# Designing a minibinder against a YdhG-like protein

The target, a YdhG-like domain-containing protein from Actinomycetes: MTTIDELVAGLDDERRETATRLCTLLDSALPEASARVYHGHPVWLDEARPVAGFKPFPRYVTFMIWNAEPIDDTSGTLVPGARMSTVKYAAAEEIDEALVRDWLARSAGVRGA

The starting design, an 87-residue minibinder: DEEIIREDFEDLMEFIRSVLEDMREAESLREAREFRDNIRALLRGFEKEYGGKMSEELRREYERFKREVERELEEIIREYEERERRQ

Modelled complex:
């Protein structure tokens, strides 16, 4: 498989626009994270632990955030899972960047504990 | 570290099960096949990262999960093929 840039470049126009917006956002929000293709999709890692990432699909891009318990997402936007929470973006315009940054900040309060 | 690999495997299982639910709601055989290919890519990515690093126990669990996923993928695709053949 490939780099994040190569993976994103291979997407259709709408998926690529959404993925590019997420890359820019995550690079900005997680400047100390290592970003790479991890398990077949882009992930930002704190050392060896995934923090956030995304996976493109036919009609949407799934955004993922690990350590979501401390987030307390009152907006109801995140779909909770056992170890990660997700949201699907059908278009780049659906990304609320301020909300995503807030989620990441709240998640960062409990890292690898 | 075995604990990290096990945690990643648990994440993979949860994620793939969620994507399978989305695949069952695909609007066409073409879309269902795209979901299938994406699920297979997740499996290959996990194997690329950890294929030689899993304990015997974890490898058996992974292989069982992989077989279950592949059987479900084939079943779903067959349903979409049948559906489109009848239309």
């Amino acid at each position: 498989m490939t780099t994040i840039d190569e993976l994103v470049a291979g997407l259709d126009d709408e998926r690529r626009e959404t993925a590019t917006r997420l890359c820019t956002l995550l690079d900005s929000a997680l400047p100390e994270a290592s970003a790479r293709v991890y398990h077949g999709h882009p992930v930002w890692l704190d050392e060896a632990r995934p923090v956030a990432g995304f996976k493109p699909f036919p009609r949407y891009v799934t955004f993922m955030i690990w350590n979501a318990e401390p987030i307390d997402d009152t907006s109801g936007t995140l779909v909770p899972g056992a170890r990660m929470s997700t949201v699907k973006y059908a278009a780049a315009e659906e990304i609320d960047e301020a909300l995503v940054r807030d989620w990441l900040a709240r998640s960062a309060g409990v890292r690898g504990a | 570290d075995e604990e990290i690999i096990r945690e990643d495997f648990e994440d993979l299982m949860e994620f793939i099960r969620s994507v399978l639910e989305d695949m069952r709601e695909a609007e066409s055989l073409r879309e269902a096949r795209e979901f299938r290919d994406n699920i297979r890519a997740l499996l290959r990515g996990f194997e690329k990262e950890y294929g030689g690093k899993m304990s015997e126990e974890l490898r058996r669990e992974y292989e069982r999960f992989k077989r279950e996923v592949e059987r479900e993928l084939e079943e779903i695709i067959r349903e979409y093929e049948e559906r489109e053949r009848r239309q």

The binder's first two helices face a site that includes the target's strand residues Arg36, Tyr38, Lys55, Phe57, Met64, Trp66, Met84 and Lys88, and its loop residues His39, Pro58, Arg59 and Arg83. All structures and binding effects here are predictions and may be mistaken.

Each mutant is built on and compared with the reference, the best design so far. Replacements are always in the binder, and the residues they touch belong to the target.

## E49A

Q: Glu49, in helix 2, forms a salt bridge with Arg36 and rests against Tyr38 and His39. What does alanine do here?

A: Predicted binding is essentially unchanged, and the starting design remains the reference. Ala49 has no lasting contact, which suggests that this salt bridge contributes little overall.

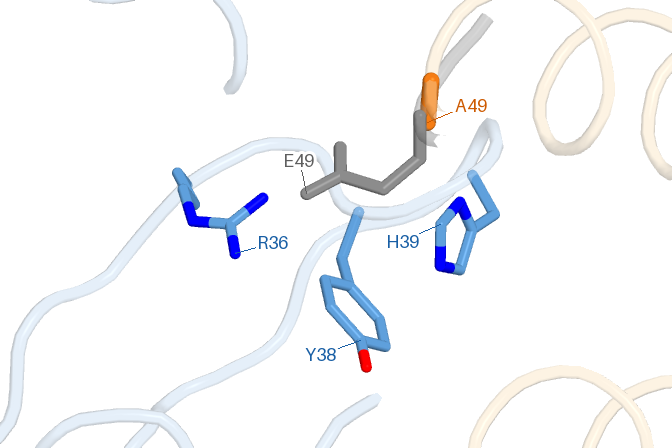
E49A beside the target's Arg36, Tyr38 and His39, with the old side chain gray, the new one orange and target residues blue. In every panel, a dashed line is a polar contact in that particular model; the discussion ignores those that don't recur across predictions.

## E27L

Q: Glu27, in the loop between the helices, lies against Arg59 and pairs with its charge. How does leucine compare?

A: The mutant outperforms the reference by a wide margin in silico and takes its place. Leu27 keeps the packing without the salt bridge, while the binder's Glu10 takes over from its Glu7 in pairing with Arg83. Leucine may suit the hydrocarbon stem of Arg59, whose charge already has a partner in the binder's Glu31.

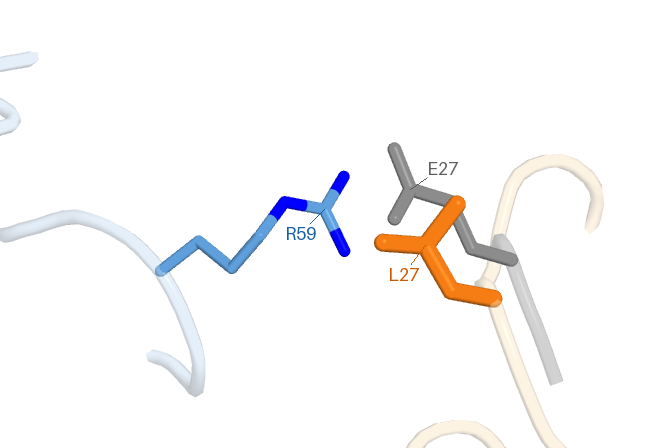
E27L with the target's Arg59.

## L42A/G45S

Q: In helix 2, Leu42 leans on Lys55, and Gly45 grazes His39 and Gly40. What follows from alanine and serine, respectively?

A: The modelled interface deteriorates sharply, so neither is kept. Ser45 packs against His39, but Ala42 leaves Lys55 and only brushes His39. Removing leucine's bulk may leave a gap, though the two effects cannot be separated.

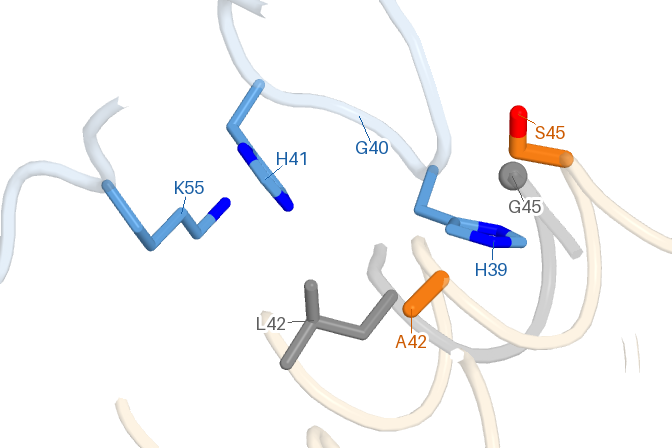
L42A/G45S near the target's His39, Gly40, His41 and Lys55.

## D8S

Q: Asp8, in helix 1, hydrogen-bonds to Tyr38 and touches His39. What happens with serine?

A: Predicted binding is stronger, and this mutant becomes the reference. Ser8 hydrogen-bonds to both Tyr38 and His39. A small, neutral hydroxyl probably fits beside these rings at less cost than a carboxylate, which is hard to strip of water.

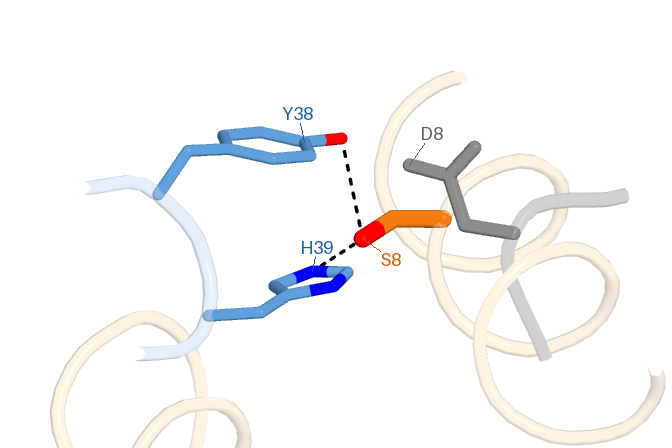
D8S with the target's Tyr38 and His39.

## E31A/E34L

Q: In helix 2, Glu31 contacts Pro58 and Arg59, forming a salt bridge with the latter, and Glu34 touches Pro58. How do alanine at 31 and leucine at 34 fare?

A: The pair underperforms in silico and is dropped. Leu34 still meets Pro58, but Ala31 holds no contact, and the binder's Leu27 loses Arg59. Releasing that arginine is a plausible cause, although Leu34 may contribute.

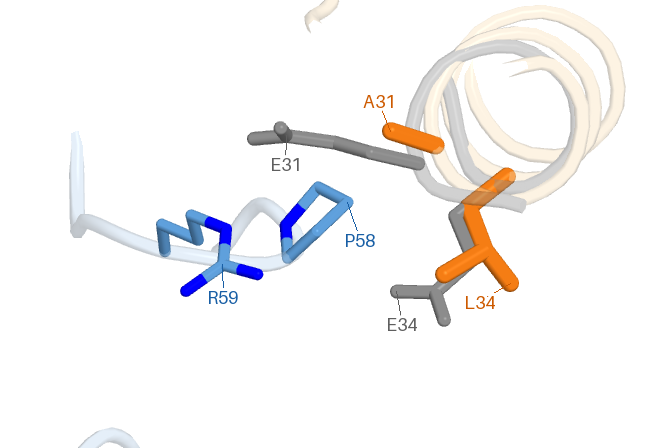
E31A/E34L near the target's Pro58 and Arg59.

## E31V

Q: What if Glu31, with its packing on Pro58 and salt bridge to Arg59, becomes valine?

A: Predicted binding is much weaker, and the reference stands. Val31 scarcely reaches Arg59, and the binder's Leu27 again loses it. Glutamate may hold the arginine where the leucine can meet it; valine is also poorly suited to helices.

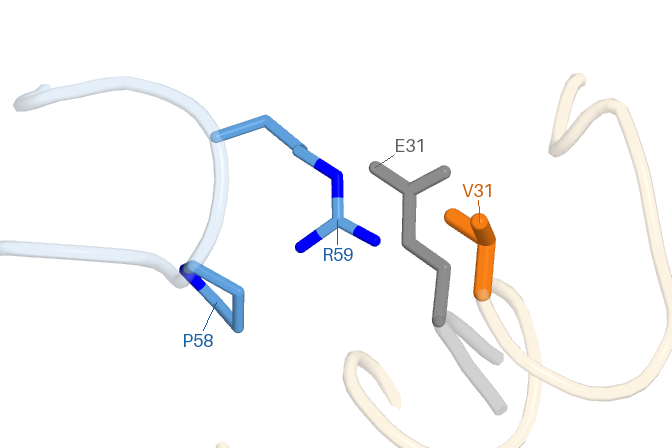
E31V beside the target's Pro58 and Arg59.

## S18M/G45S

Q: Ser18, in helix 1, has no persistent target contact, and Gly45 just skims His39 and Gly40. What do methionine at 18 and serine at 45 bring?

A: The modelled interface improves, and both enter the reference. Met18 reaches Thr86, and Ser45 settles against His39. Each may fill unused space, but neither can be credited alone. The result does make L42A the likelier cause of the earlier L42A/G45S loss.

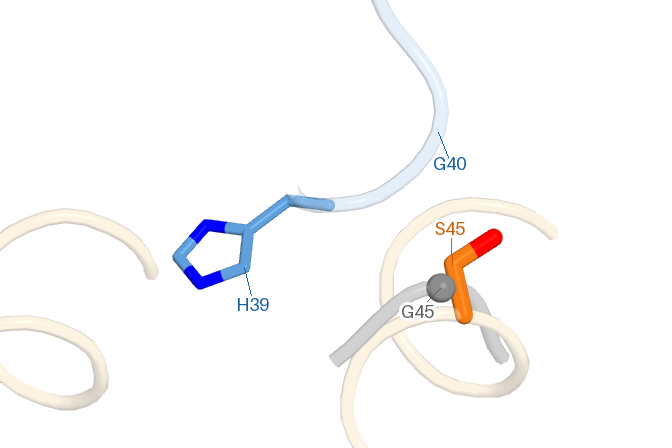
G45S with the target's His39 and Gly40.

## E31D/E49R

Q: Glu31 packs and pairs with Arg59, while Glu49 pairs with Arg36. What comes of aspartate at 31 and arginine at 49?

A: This mutant falls far below the reference in silico and is discarded. Asp31 retains the salt bridge but loses the packing, and the binder's new Arg49 sits near the target's Arg36. Shorter reach, repulsion between like charges, or both could be responsible.

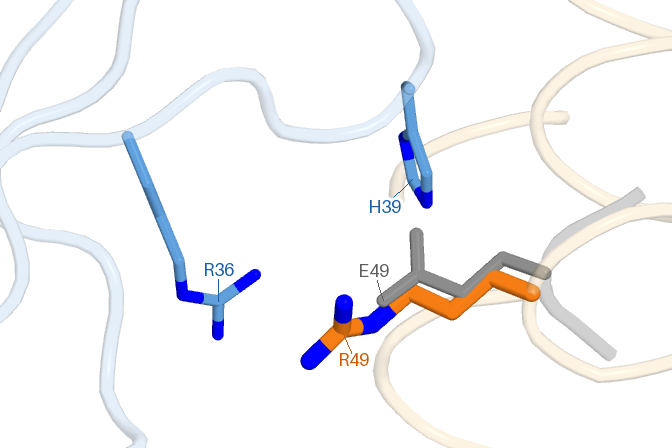
E49R near the target's Arg36 and His39.

## E10D/E34D

Q: Glu10, in helix 1, lies along Arg83 in a salt bridge, and Glu34 touches Pro58. What is the effect of shortening both to aspartate?

A: The modelled interface holds level, and the reference stays. Both aspartates preserve the contacts, so exact length seems unimportant at these positions.

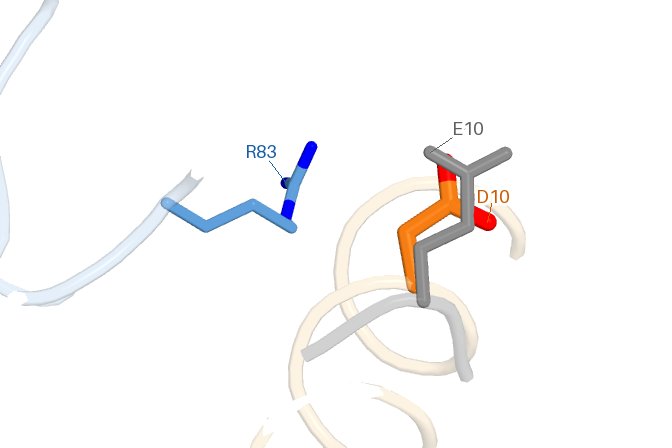
E10D with the target's Arg83.

## D11N

Q: Asp11, in helix 1, packs against and hydrogen-bonds to Trp66, and forms a salt bridge with Arg83. How does asparagine perform?

A: It performs about as well in silico and is not adopted. Asn11 still touches Trp66 and now hydrogen-bonds to Tyr38 and Arg83, while the binder's Ser8 loses its bond to Tyr38. A neutral polar group of similar size can apparently stand in for the charge.

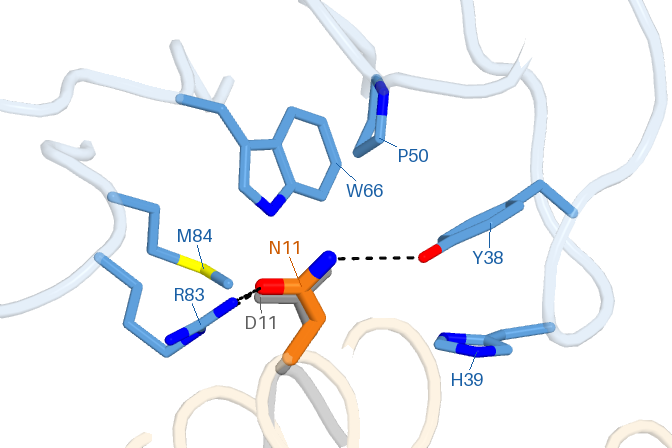
D11N among the target's Tyr38, Trp66 and Arg83.

## E14D/F15L

Q: In helix 1, Glu14 hydrogen-bonds to the backbone of Ala82, Arg83 and Met84, and Phe15 nestles among Lys55, Phe57, Met64 and Met84. What do aspartate at 14 and leucine at 15 do?

A: Predicted binding weakens, so both are left behind. Of the backbone bonds, Asp14 keeps only the one to Arg83. Leu15 touches His41 and Met64 but loses the ring's other partners. Either side chain may be too small for its place.

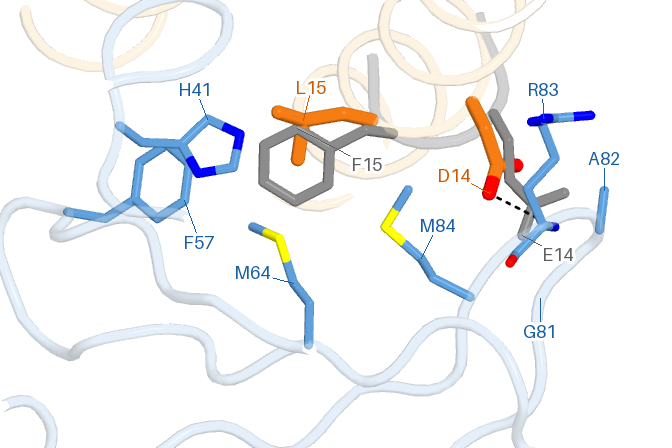
E14D/F15L near the target's His41, Phe57, Met64, Ala82, Arg83 and Met84.

## E7Q

Q: Glu7, in helix 1, meets Arg83 through a salt bridge and a backbone hydrogen bond. What changes with glutamine?

A: Predicted binding hardly moves, and Glu7 stays. Gln7 keeps the backbone bond and exchanges the salt bridge for a hydrogen bond. The binder's nearby Glu10 and Asp11 probably supply enough negative charge.

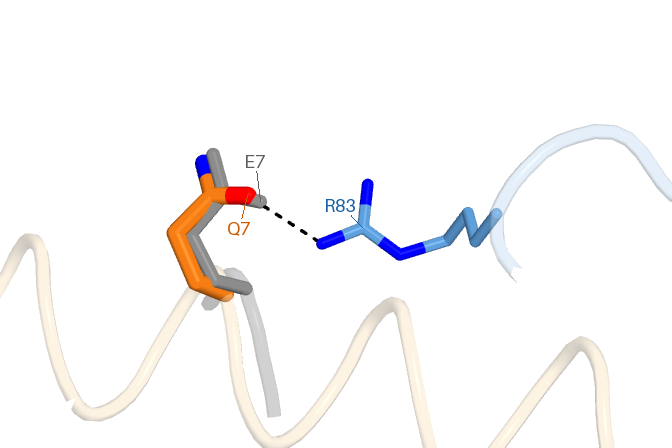
E7Q with the target's Arg83.

## E10L

Q: Glu10 offers Arg83 both packing and an opposite charge. How does leucine fare in its place?

A: The mutant matches the reference in silico without displacing it. Leu10 keeps the packing alone. As with E7Q, one acid around Arg83 appears dispensable while the others remain.

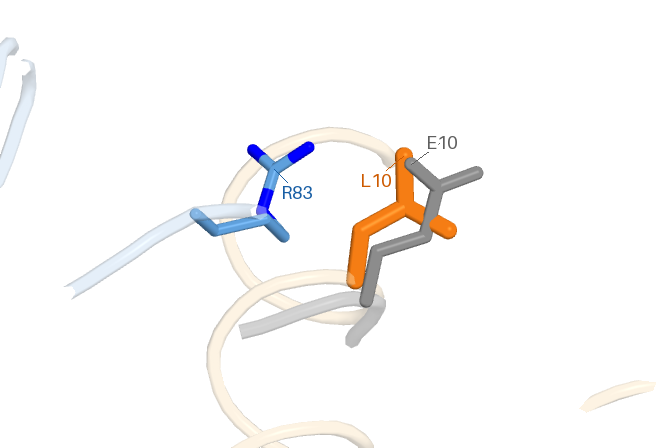
E10L with the target's Arg83.

## E14L/Y50Q

Q: Glu14 bonds to the backbone from Ala82 to Met84, and Tyr50, in helix 2, lightly brushes Tyr38. What results from leucine at 14 and glutamine at 50?

A: The modelled interface deteriorates, and the reference is retained. Leu14 only rests on Arg83, Gln50 touches His39, and the binder's Glu49 trades Arg36 for the backbone of His39. Lost backbone bonds at position 14 would fit both this result and E14D/F15L, but neither mutant isolates them.

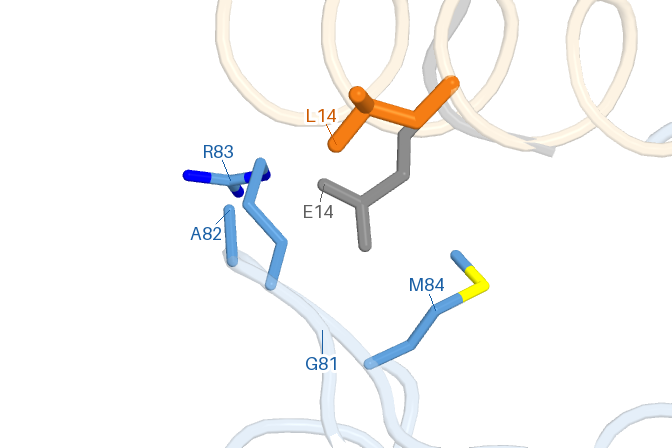
E14L beside the target's Gly81, Ala82, Arg83 and Met84.

## E31F

Q: Glu31 lies against Arg59 and balances its charge. What does phenylalanine do there?

A: Predicted binding is weaker, so glutamate remains. Phe31 packs against Arg59 but cannot form a salt bridge. Taken with the alanine, valine and aspartate mutants, this suggests that the position needs both reach and negative charge.

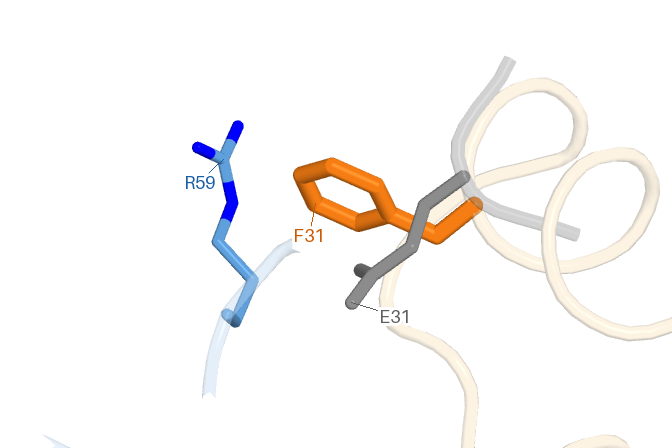
E31F with the target's Arg59.

## S8H/D22L

Q: Ser8 hydrogen-bonds to Tyr38 and His39, and Asp22, in helix 1, pairs with Lys88. How do histidine at 8 and leucine at 22 compare?

A: They underperform badly in silico and are not carried forward. His8 touches the same rings without hydrogen bonds. Leu22 packs against Phe57, Tyr60 and Lys88, while the binder's Glu25 takes up the salt bridge. The added packing seemingly fails to repay the lost polar contacts, though either replacement could dominate.

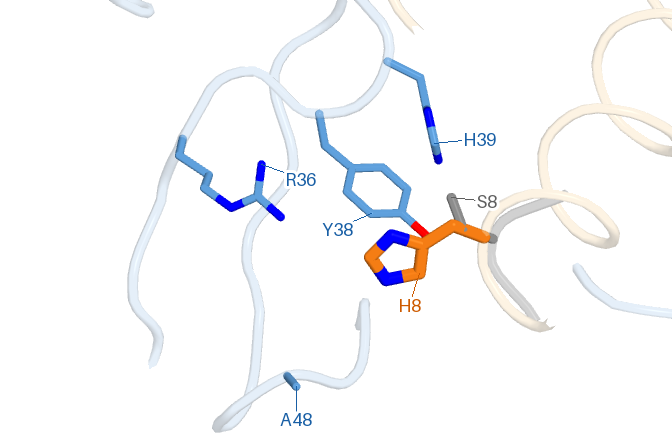
S8H near the target's Arg36, Tyr38, His39 and Ala48.

## E10D/D11E

Q: Glu10 and Asp11 both pair with Arg83, and Asp11 also hydrogen-bonds to Trp66. What happens when the two acids swap places?

A: The modelled interface deteriorates greatly, and the swap is rejected. Asp10 keeps its contacts, but Glu11 merely packs against Trp66 and Arg83. The binder's Glu7, Ser8 and Glu14 also lose hydrogen bonds. Since E10D was tolerated alongside E34D, the likelier cause is D11E, whose extra length may disturb this polar network.

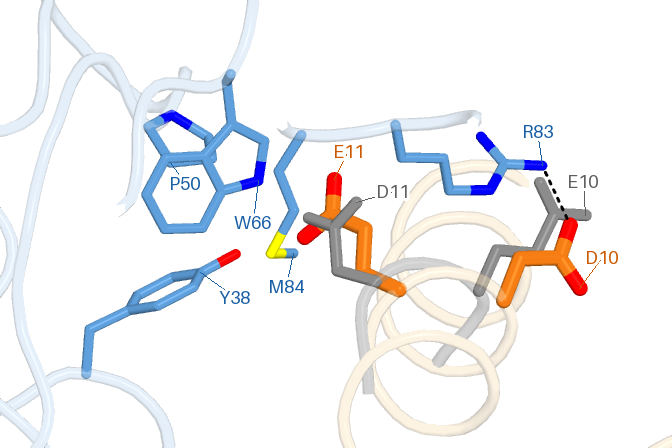
E10D/D11E near the target's Tyr38, Trp66, Arg83 and Met84.

## The final design

The best design overall carries D8S, S18M, E27L and G45S: DEEIIRESFEDLMEFIRMVLEDMREALSLREAREFRDNIRALLRSFEKEYGGKMSEELRREYERFKREVERELEEIIREYEERERRQ

It far outperforms the starting design in silico, and its interface is predicted with confidence.

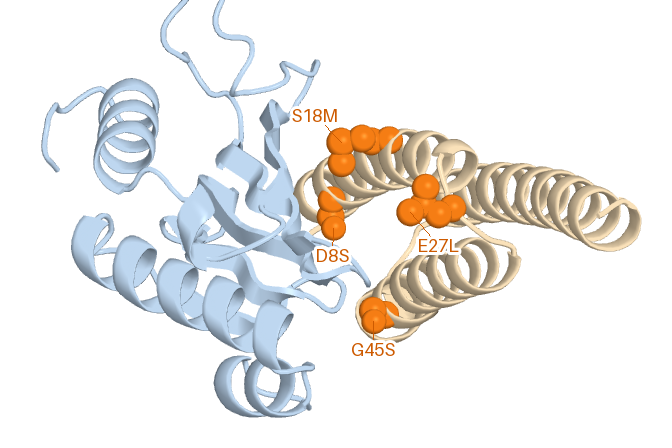
The final complex, with the target pale blue, the binder pale orange and side chains that differ from the start as orange spheres.

## What this target wants

The predictions favor a binder that meets the target's Arg59 with both a hydrophobic leucine at 27 and a glutamate at 31. In helix 1, they favor a small hydroxyl at 8 for Tyr38 and His39, and a short polar side chain, aspartate or asparagine, at 11 for Trp66 and Arg83.

Evidence from paired replacements is less certain. It supports glutamate at 14 for the target's backbone around Arg83, phenylalanine at 15 for the patch around Phe57 and Met64, and methionine at 18 together with serine at 45. Leucine at 42 and aspartate at 22 are also best retained.

The binder's acids at 7, 10 and 49 each appear individually dispensable. The models disfavor replacing its Glu31 and, more tentatively, lengthening residue 11, shrinking 14, 15 or 42, putting a bulky ring at 8, or placing positive charge opposite the target's Arg36.